Client: The target is sperm-associated antigen 1-like, from Euteleostomi: MDATALTEREKVLVASREKDKGNEAFKANDYEEAVLYYTRSLSVLPTVAGYNNRAQSEIKLQHWHNALNDCQKVLEMEPDNMKALLRRATVLEQQGNYQNAAEDLRNVLQTEPQNITATV
The starting nanobody is: QVQLQESGGGLEQPGGSLRLSCATSGVTSSLYIMGWYRQAPGKQRELVATFDRLGIPFYADFVEGRFTISRDNAKNTVYLQMNGLRPEDTAVYYCHALDAGPNGLEFLGYWGQGTQVTVSS

The predicted pose of the binder on its target:
């Protein structure tokens, strides 16, 4: 992909199509392929959805360090992002860091009624 | 499809007790978090108590040890035992479940219809 040749609108369209391919792979339980497509999407346009979806794919692959990094990128962009907090809590629990996992869950539960959004 | 039905609300005196129940159906093994929220007139809905997916209970600070959340997995039921009731506990209490959506990439919140708890002043 030659990003220097794309307009901003074209970047949005290409990133969206690659994310959709990742979603299709994810639904088929092809999590390594899902990671590949989400990575292509993010290389064109860094997005909260791209990082969140790659994080969940890495969790399915039990790639905890990669999943944590992606969750942290989401939380740098959106500190109250419910999906990233829940996914980070999952990773932290797997690493035995129960105190920080509980803090992430607390933040979700205290803001959840106001900000829950279903996304793909 | 997850469905939640609350019961056990009512009118009580200060210092009294109530036990709320939330029966669930359509629950899947991917259901992450269940608990109780409340909403008083003119206020935002607020967390009261919840279980995380490890079964560890968490309580809002205002509970001050007066309420106990519990569950019976065989009956798919979550309970809130409310002791030491105060007039400021007057609210509609909602059972809530937070679960992954059908494809595992989205989150969905499910709410019951609510049960009224009224504590006389």
């Amino acid at each position: 992909m030659d990003a220097t040749a794309l307009t901003e609108r074209e970047k949005v369209l290409v990133a969206s199509r690659e994310k959709d391919k990742g979603n299709e792979a994810f639904k088929a339980n092809d999590y390594e392929e899902a990671v590949l497509y989400y990575t292509r999407s993010l290389s064109v346009l860094p997005t909260v959805a791209g990082y969140n979806n790659r994080a969940q794919s890495e969790i399915k692959l039990q790639h905890w360090h990669n999943a944590l990094n992606d969750c942290q990128k989401v939380l740098e962009m959106e500190p109250d992002n419910m999906k990233a907090l829940l996914r980070r809590a999952t990773v932290l629990e797997q690493q035995g860091n129960y105190q920080n996992a509980a803090e992430d869950l607390r933040n979700v539960l205290q803001t959840e009624p106001q900000n829950i959004t279903a996304t793909v | 499809q997850v469905q939640l039905q609350e019961s056990g609300g009512g009118l009580e005196q200060p210092g009294g007790s109530l036990r709320l129940s939330c029966a669930t159906s359509g629950v899947t093994s991917s259901l992450y978090i269940m608990g109780w929220y409340r909403q008083a007139p003119g206020k935002q809905r607020e967390l009261v108590a919840t279980f995380d997916r490890l079964g560890i209970p968490f309580y809002a600070d205002f509970v001050e040890g007066r309420f106990t959340i519990s569950r019976d997995n065989a009956k798919n039921t979550v309970y809130l035992q409310m002791n030491g009731l105060r007039p400021e506990d007057t609210a509609v209490y909602y059972c809530h479940a937070l679960d992954a959506g059908p494809n595992g990439l989205e989150f969905l919140g499910y709410w019951g219809q609510g049960t009224q708890v009224t504590v006389s002043s």

Consultant: Every structure and change in binding described here is computed rather than measured.

Client: Numbering each chain sequentially, is the nanobody's p.Gly109Pro, in CDR3, tolerated without loss of affinity?

Consultant: The starting design has no reliable pose, so Gly109 has no assignable contacts. Proline is tolerated, with predicted affinity about unchanged. The pose stays uncertain, and the parent sequence stands.

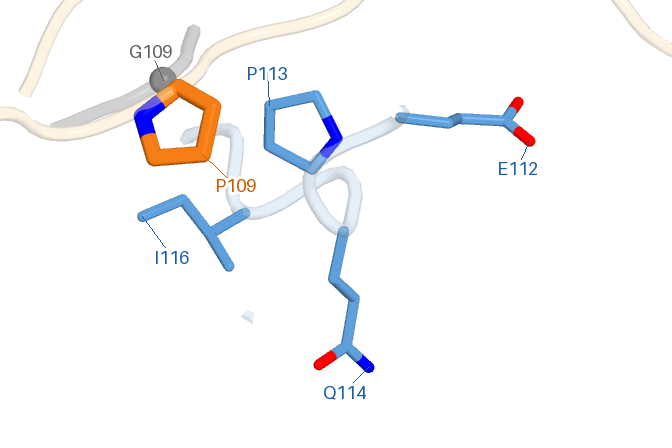
Binder p.Gly109Pro near target Pro113 and Ile116, with the old side chain gray, the new orange and target residues blue. Here and below, any dashes link polar atoms that lie close in one sampled model; the description keeps to bonds found in a majority of the models.

Client: True or false: p.Glu106Leu, at another CDR3 residue without known partners, would cost binding.

Consultant: True, predicted binding falls. No dependable pose emerges to explain why.

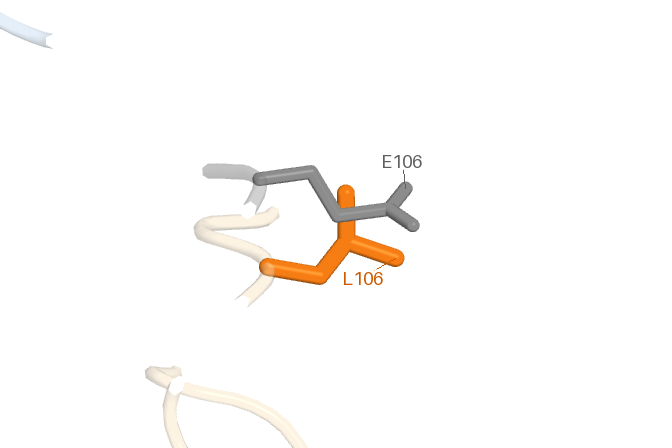
Binder p.Glu106Leu, with no target residue close enough to draw.

Client: Is p.Leu105Phe, also in CDR3 with unknown contacts, a neutral change?

Consultant: No, it's predicted to be detrimental. Where the larger ring would sit remains uncertain.

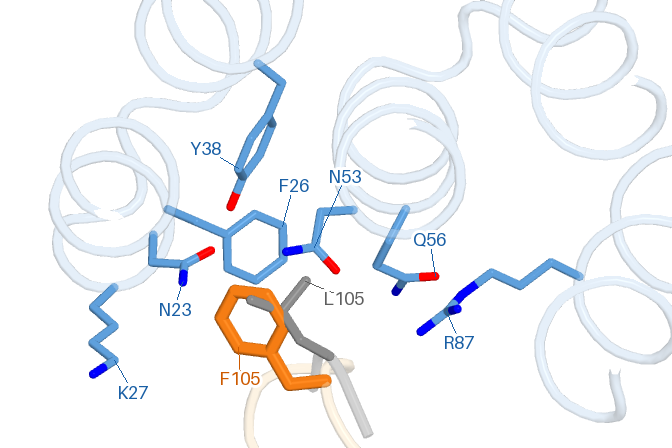
Binder p.Leu105Phe near target Asn23, Phe26 and Arg87.

Client: CDR3's Leu98 has no established contacts either. Say whether p.Leu98Phe raises binding.

Consultant: It doesn't; it lowers predicted binding, again without a trustworthy pose to interpret.

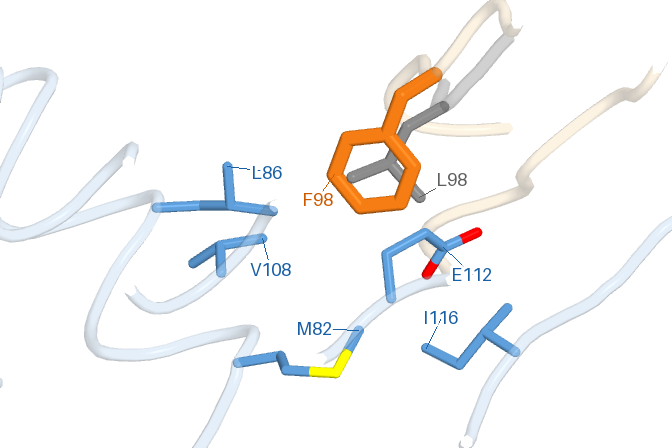
Binder p.Leu98Phe near target Met82 and Leu86.

Client: Back at Glu106, is p.Glu106Ile tolerated?

Consultant: No, predicted affinity is lost, and the pose is unresolved. Both hydrophobic replacements suggest that this position prefers something polar.

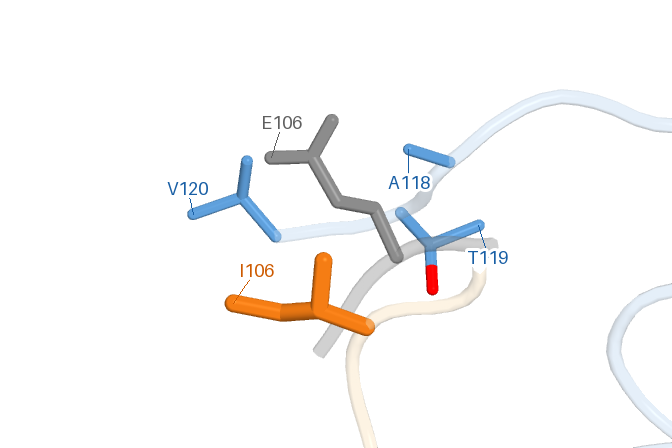
Binder p.Glu106Ile near target Thr119 and Val120.

Client: True or false: p.Glu106Asp would cost binding.

Consultant: False; it gains predicted binding and becomes the parent sequence. A credible pose appears, with Asp106 resting against target Lys83 and forming a salt bridge. Aspartate is one methylene shorter than glutamate, which probably positions the same charge better.

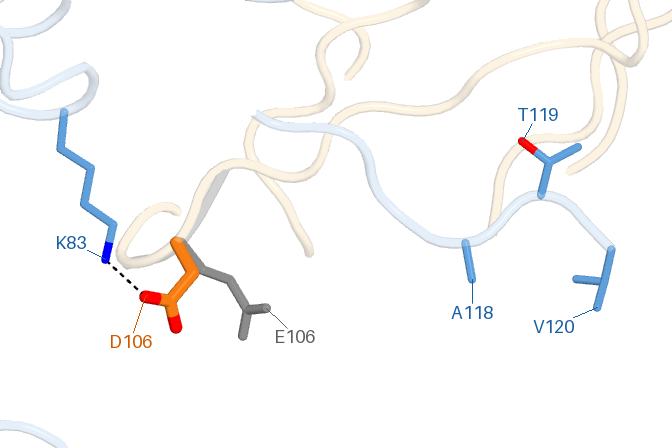
Binder p.Glu106Asp near target Lys83 and Val120.

Client: Are p.Leu31Ile in CDR1 and p.Asp52Ala in CDR2 neutral together? Neither original residue touches the target consistently.

Consultant: No, the pair is predicted to be beneficial, and both join the parent sequence. Ile31 still lacks a steady partner, but Ala52 meets target Leu105, and binder Phe58 gains target Ala102, Leu105 and Leu109. Binder Tyr37 loses a hydrogen bond to the target backbone, while binder Arg45 and His96 lose packing. Removing a charge beside a hydrophobic patch plausibly helps, though neither substitution is tested alone.

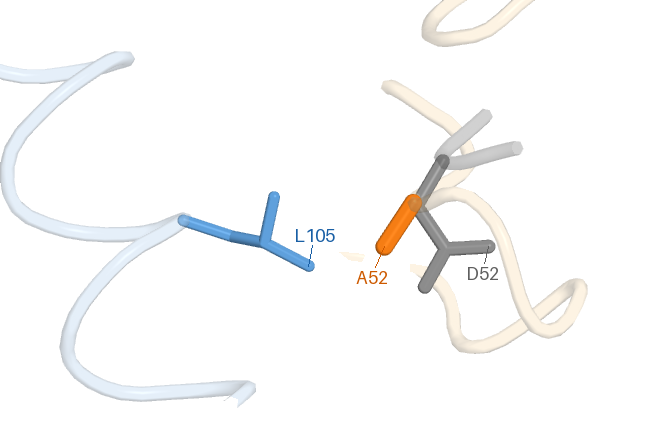
Binder p.Asp52Ala beside target Leu105.

Client: Say whether p.His96Tyr with p.Asp106Ser raises binding. In CDR3, His96 grazes target Ile116, and Asp106 pairs with target Lys83.

Consultant: It doesn't; predicted binding drops sharply and the pose becomes unreliable. Serine cannot form the salt bridge, but the bulkier tyrosine may share the blame.

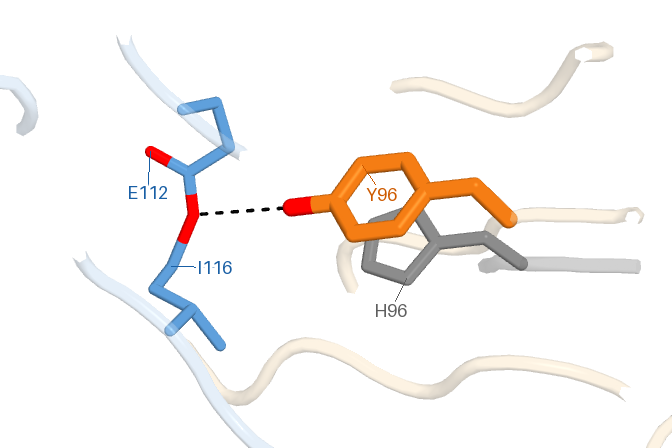
Binder p.His96Tyr near target Glu112 and Ile116.

Client: Is p.Ala100Glu tolerated? This CDR3 alanine has no steady contact.

Consultant: Yes, with predicted affinity essentially unchanged, so the parent sequence keeps alanine. Glu100 forms a salt bridge with target Lys60, and binder Tyr32 hydrogen-bonds to target Thr90, while binder Phe58 leaves target Leu109. The new bonds may barely repay the cost of displacing water.

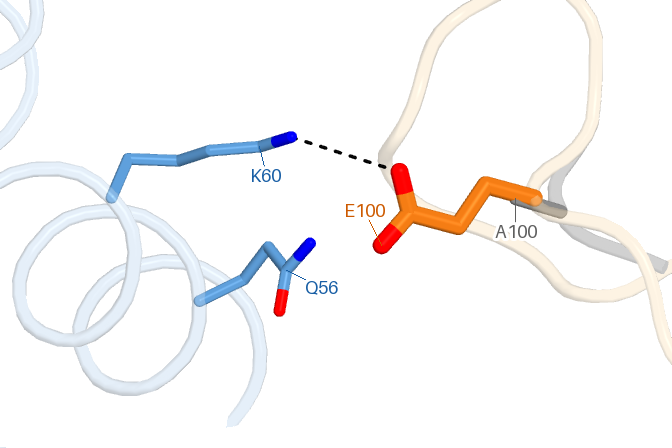
Binder p.Ala100Glu near target Gln56 and Lys60.

Client: True or false: p.Gly109Asp would cost binding. The glycine now brushes target Ile116 and Thr119.

Consultant: True, binding is predicted to weaken. Aspartate only skims target Gln114 and Ile116, and binder Asn103 loses target Lys27. A charge without a partner may be unwelcome here.

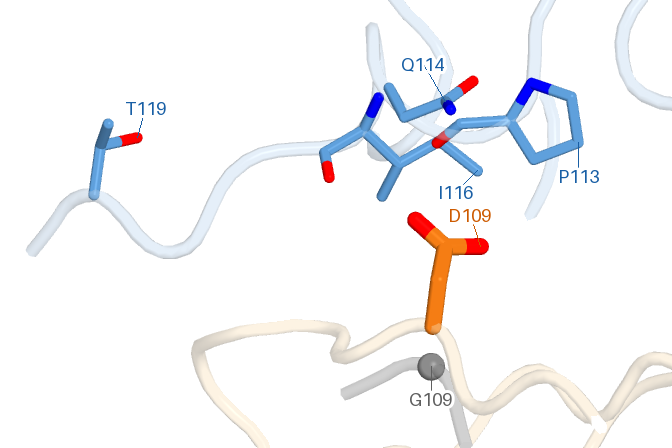
Binder p.Gly109Asp near target Gln114, Ile116 and Thr119.

Client: Is p.Ile33Gln neutral? This CDR1 isoleucine lies against target Leu86.

Consultant: No, it's detrimental in the prediction. Glutamine hardly reaches target Leu86 and Leu105. Despite gains elsewhere, binder Ala52 and Phe58 lose target Leu105 and Leu109, respectively. A polar amide probably suits these leucines poorly.

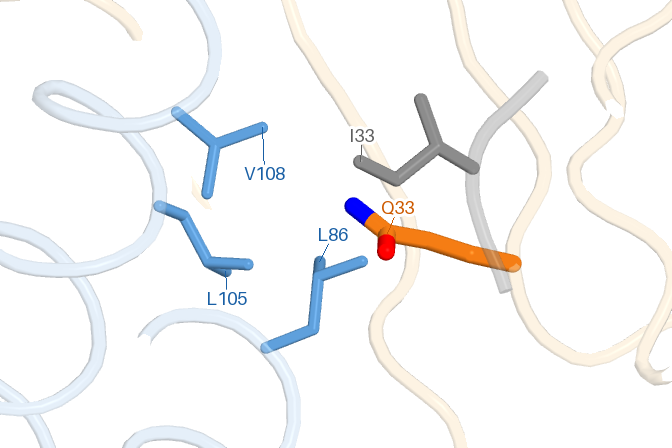
Binder p.Ile33Gln near target Leu86, Leu105 and Val108.

Client: Say whether p.Asp106His, replacing the partner of target Lys83, raises binding.

Consultant: It doesn't; it greatly lowers predicted binding, and no convincing pose remains. This lone substitution supports the inference that the short acid anchors CDR3.

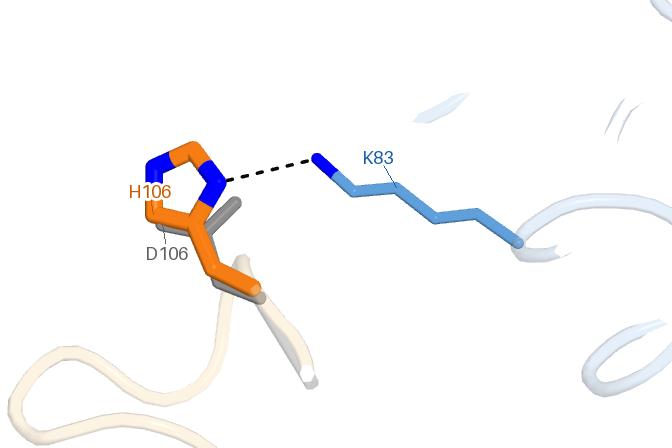
Binder p.Asp106His near target Lys83.

Client: Is p.Pro57Ile tolerated? This CDR2 proline makes no lasting contact.

Consultant: Yes, and predicted affinity even improves greatly, making this mutant the parent sequence. Ile57 itself only grazes target Leu109. However, binder Tyr32, Ile33 and Tyr37 gain target Leu86, Ile116 and Thr117, respectively, while binder Leu47 and Phe58 give up some packing. Removing proline's backbone constraint may let the nanobody settle differently.

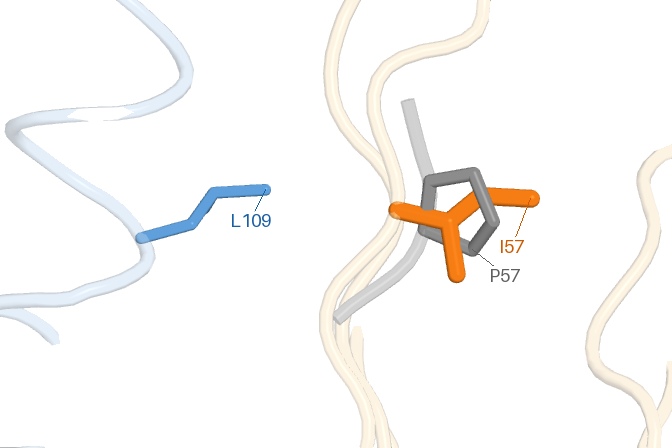
Binder p.Pro57Ile near target Leu109.

Client: True or false: p.Ile33Tyr would cost binding. Ile33 now sits against target Leu109 and Ile116.

Consultant: True, much predicted binding is lost. Tyrosine keeps both partners, but binder Tyr37, Leu47 and Ala52 lose target Thr117, Pro113 and Leu109, respectively, although binder Trp111 picks up target Pro113. The ring probably pushes its neighbors out of place.

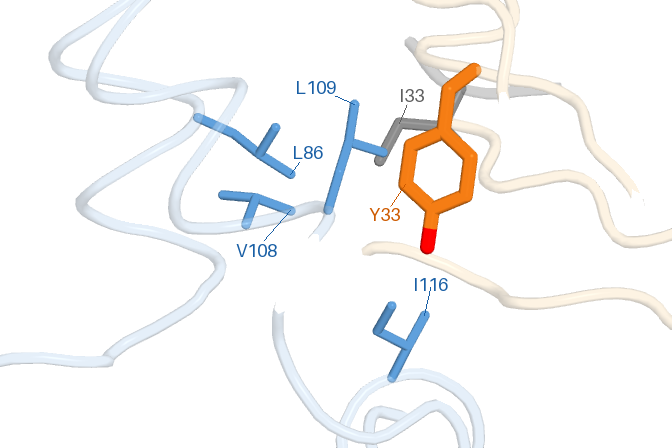
Binder p.Ile33Tyr near target Leu109 and Ile116.

Client: Is p.Ile56Leu neutral? In CDR2, Ile56 covers target Ala102, Leu105, Arg106 and Leu109.

Consultant: No, it's expected to be detrimental. Leucine misses target Leu109, and binder Thr50 and Phe58 lose target Leu109 and Gln110, respectively. These side chains are isomers, so branching probably decides the fit.

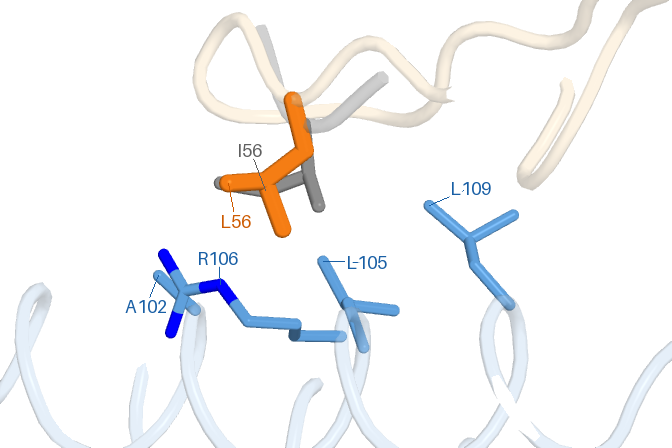
Binder p.Ile56Leu near target Ala102, Leu105, Arg106 and Leu109.

Client: Say whether p.Ile57Phe with p.Leu105Lys raises binding. Ile57 brushes target Leu109. Binder Leu105 nestles among target Asn23, Phe26, Asn53 and Gln56, its backbone hydrogen-bonding to target Arg87.

Consultant: It doesn't; predicted binding falls steeply. Phe57 still only brushes target Leu109, and Lys105 keeps everything except target Gln56. Such small contact changes don't explain the drop. A positive charge near target Arg87 could hurt, but the two substitutions cannot be separated.

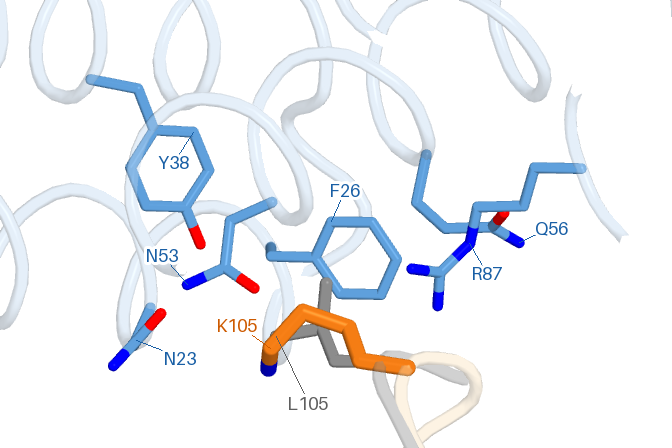
Binder p.Leu105Lys near target Phe26, Gln56 and Arg87.

Client: Which design is best overall?

Consultant: The one carrying p.Leu31Ile, p.Asp52Ala, p.Pro57Ile and p.Glu106Asp. It is predicted to bind far better than the starting design, with moderate confidence in its interface. Its sequence is: QVQLQESGGGLEQPGGSLRLSCATSGVTSSIYIMGWYRQAPGKQRELVATFARLGIIFYADFVEGRFTISRDNAKNTVYLQMNGLRPEDTAVYYCHALDAGPNGLDFLGYWGQGTQVTVSS

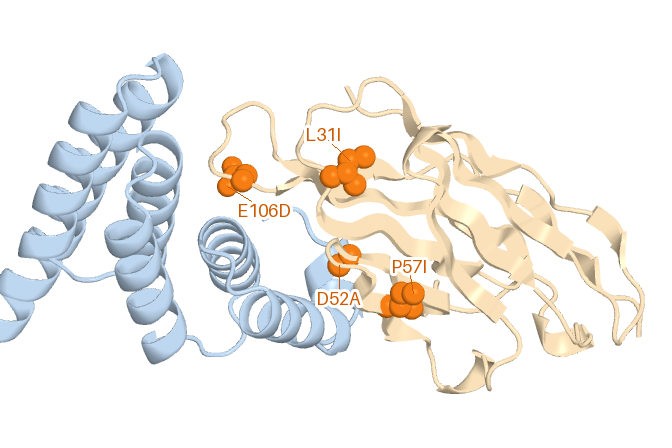
The whole final complex, with the target pale blue, the binder pale orange and side chains that differ from the start as orange spheres.

Client: What does this target want from a binder?

Consultant: The predictions favor a short acid at binder position 106, facing target Lys83. Nearby, they favor keeping binder Leu105 against target Phe26, with its backbone bond to target Arg87, and binder Leu98 on target Met82.

They also favor close-fitting nonpolar side chains over target Leu105, Leu109 and Ile116: isoleucine at binder positions 33 and 56, and probably alanine at 52. Isoleucine is preferred to proline at 57, apparently for indirect reasons. Binder Leu54, Phe58 and Phe107 add packing, and binder Arg53 pairs with target Glu93, though none of these is varied.

They disfavor losing the charge at binder position 106, aromatic rings at 33, 98 or 105, glutamine at 33 and aspartate at 109. An extra salt bridge, as at binder position 100, need not bring any predicted gain.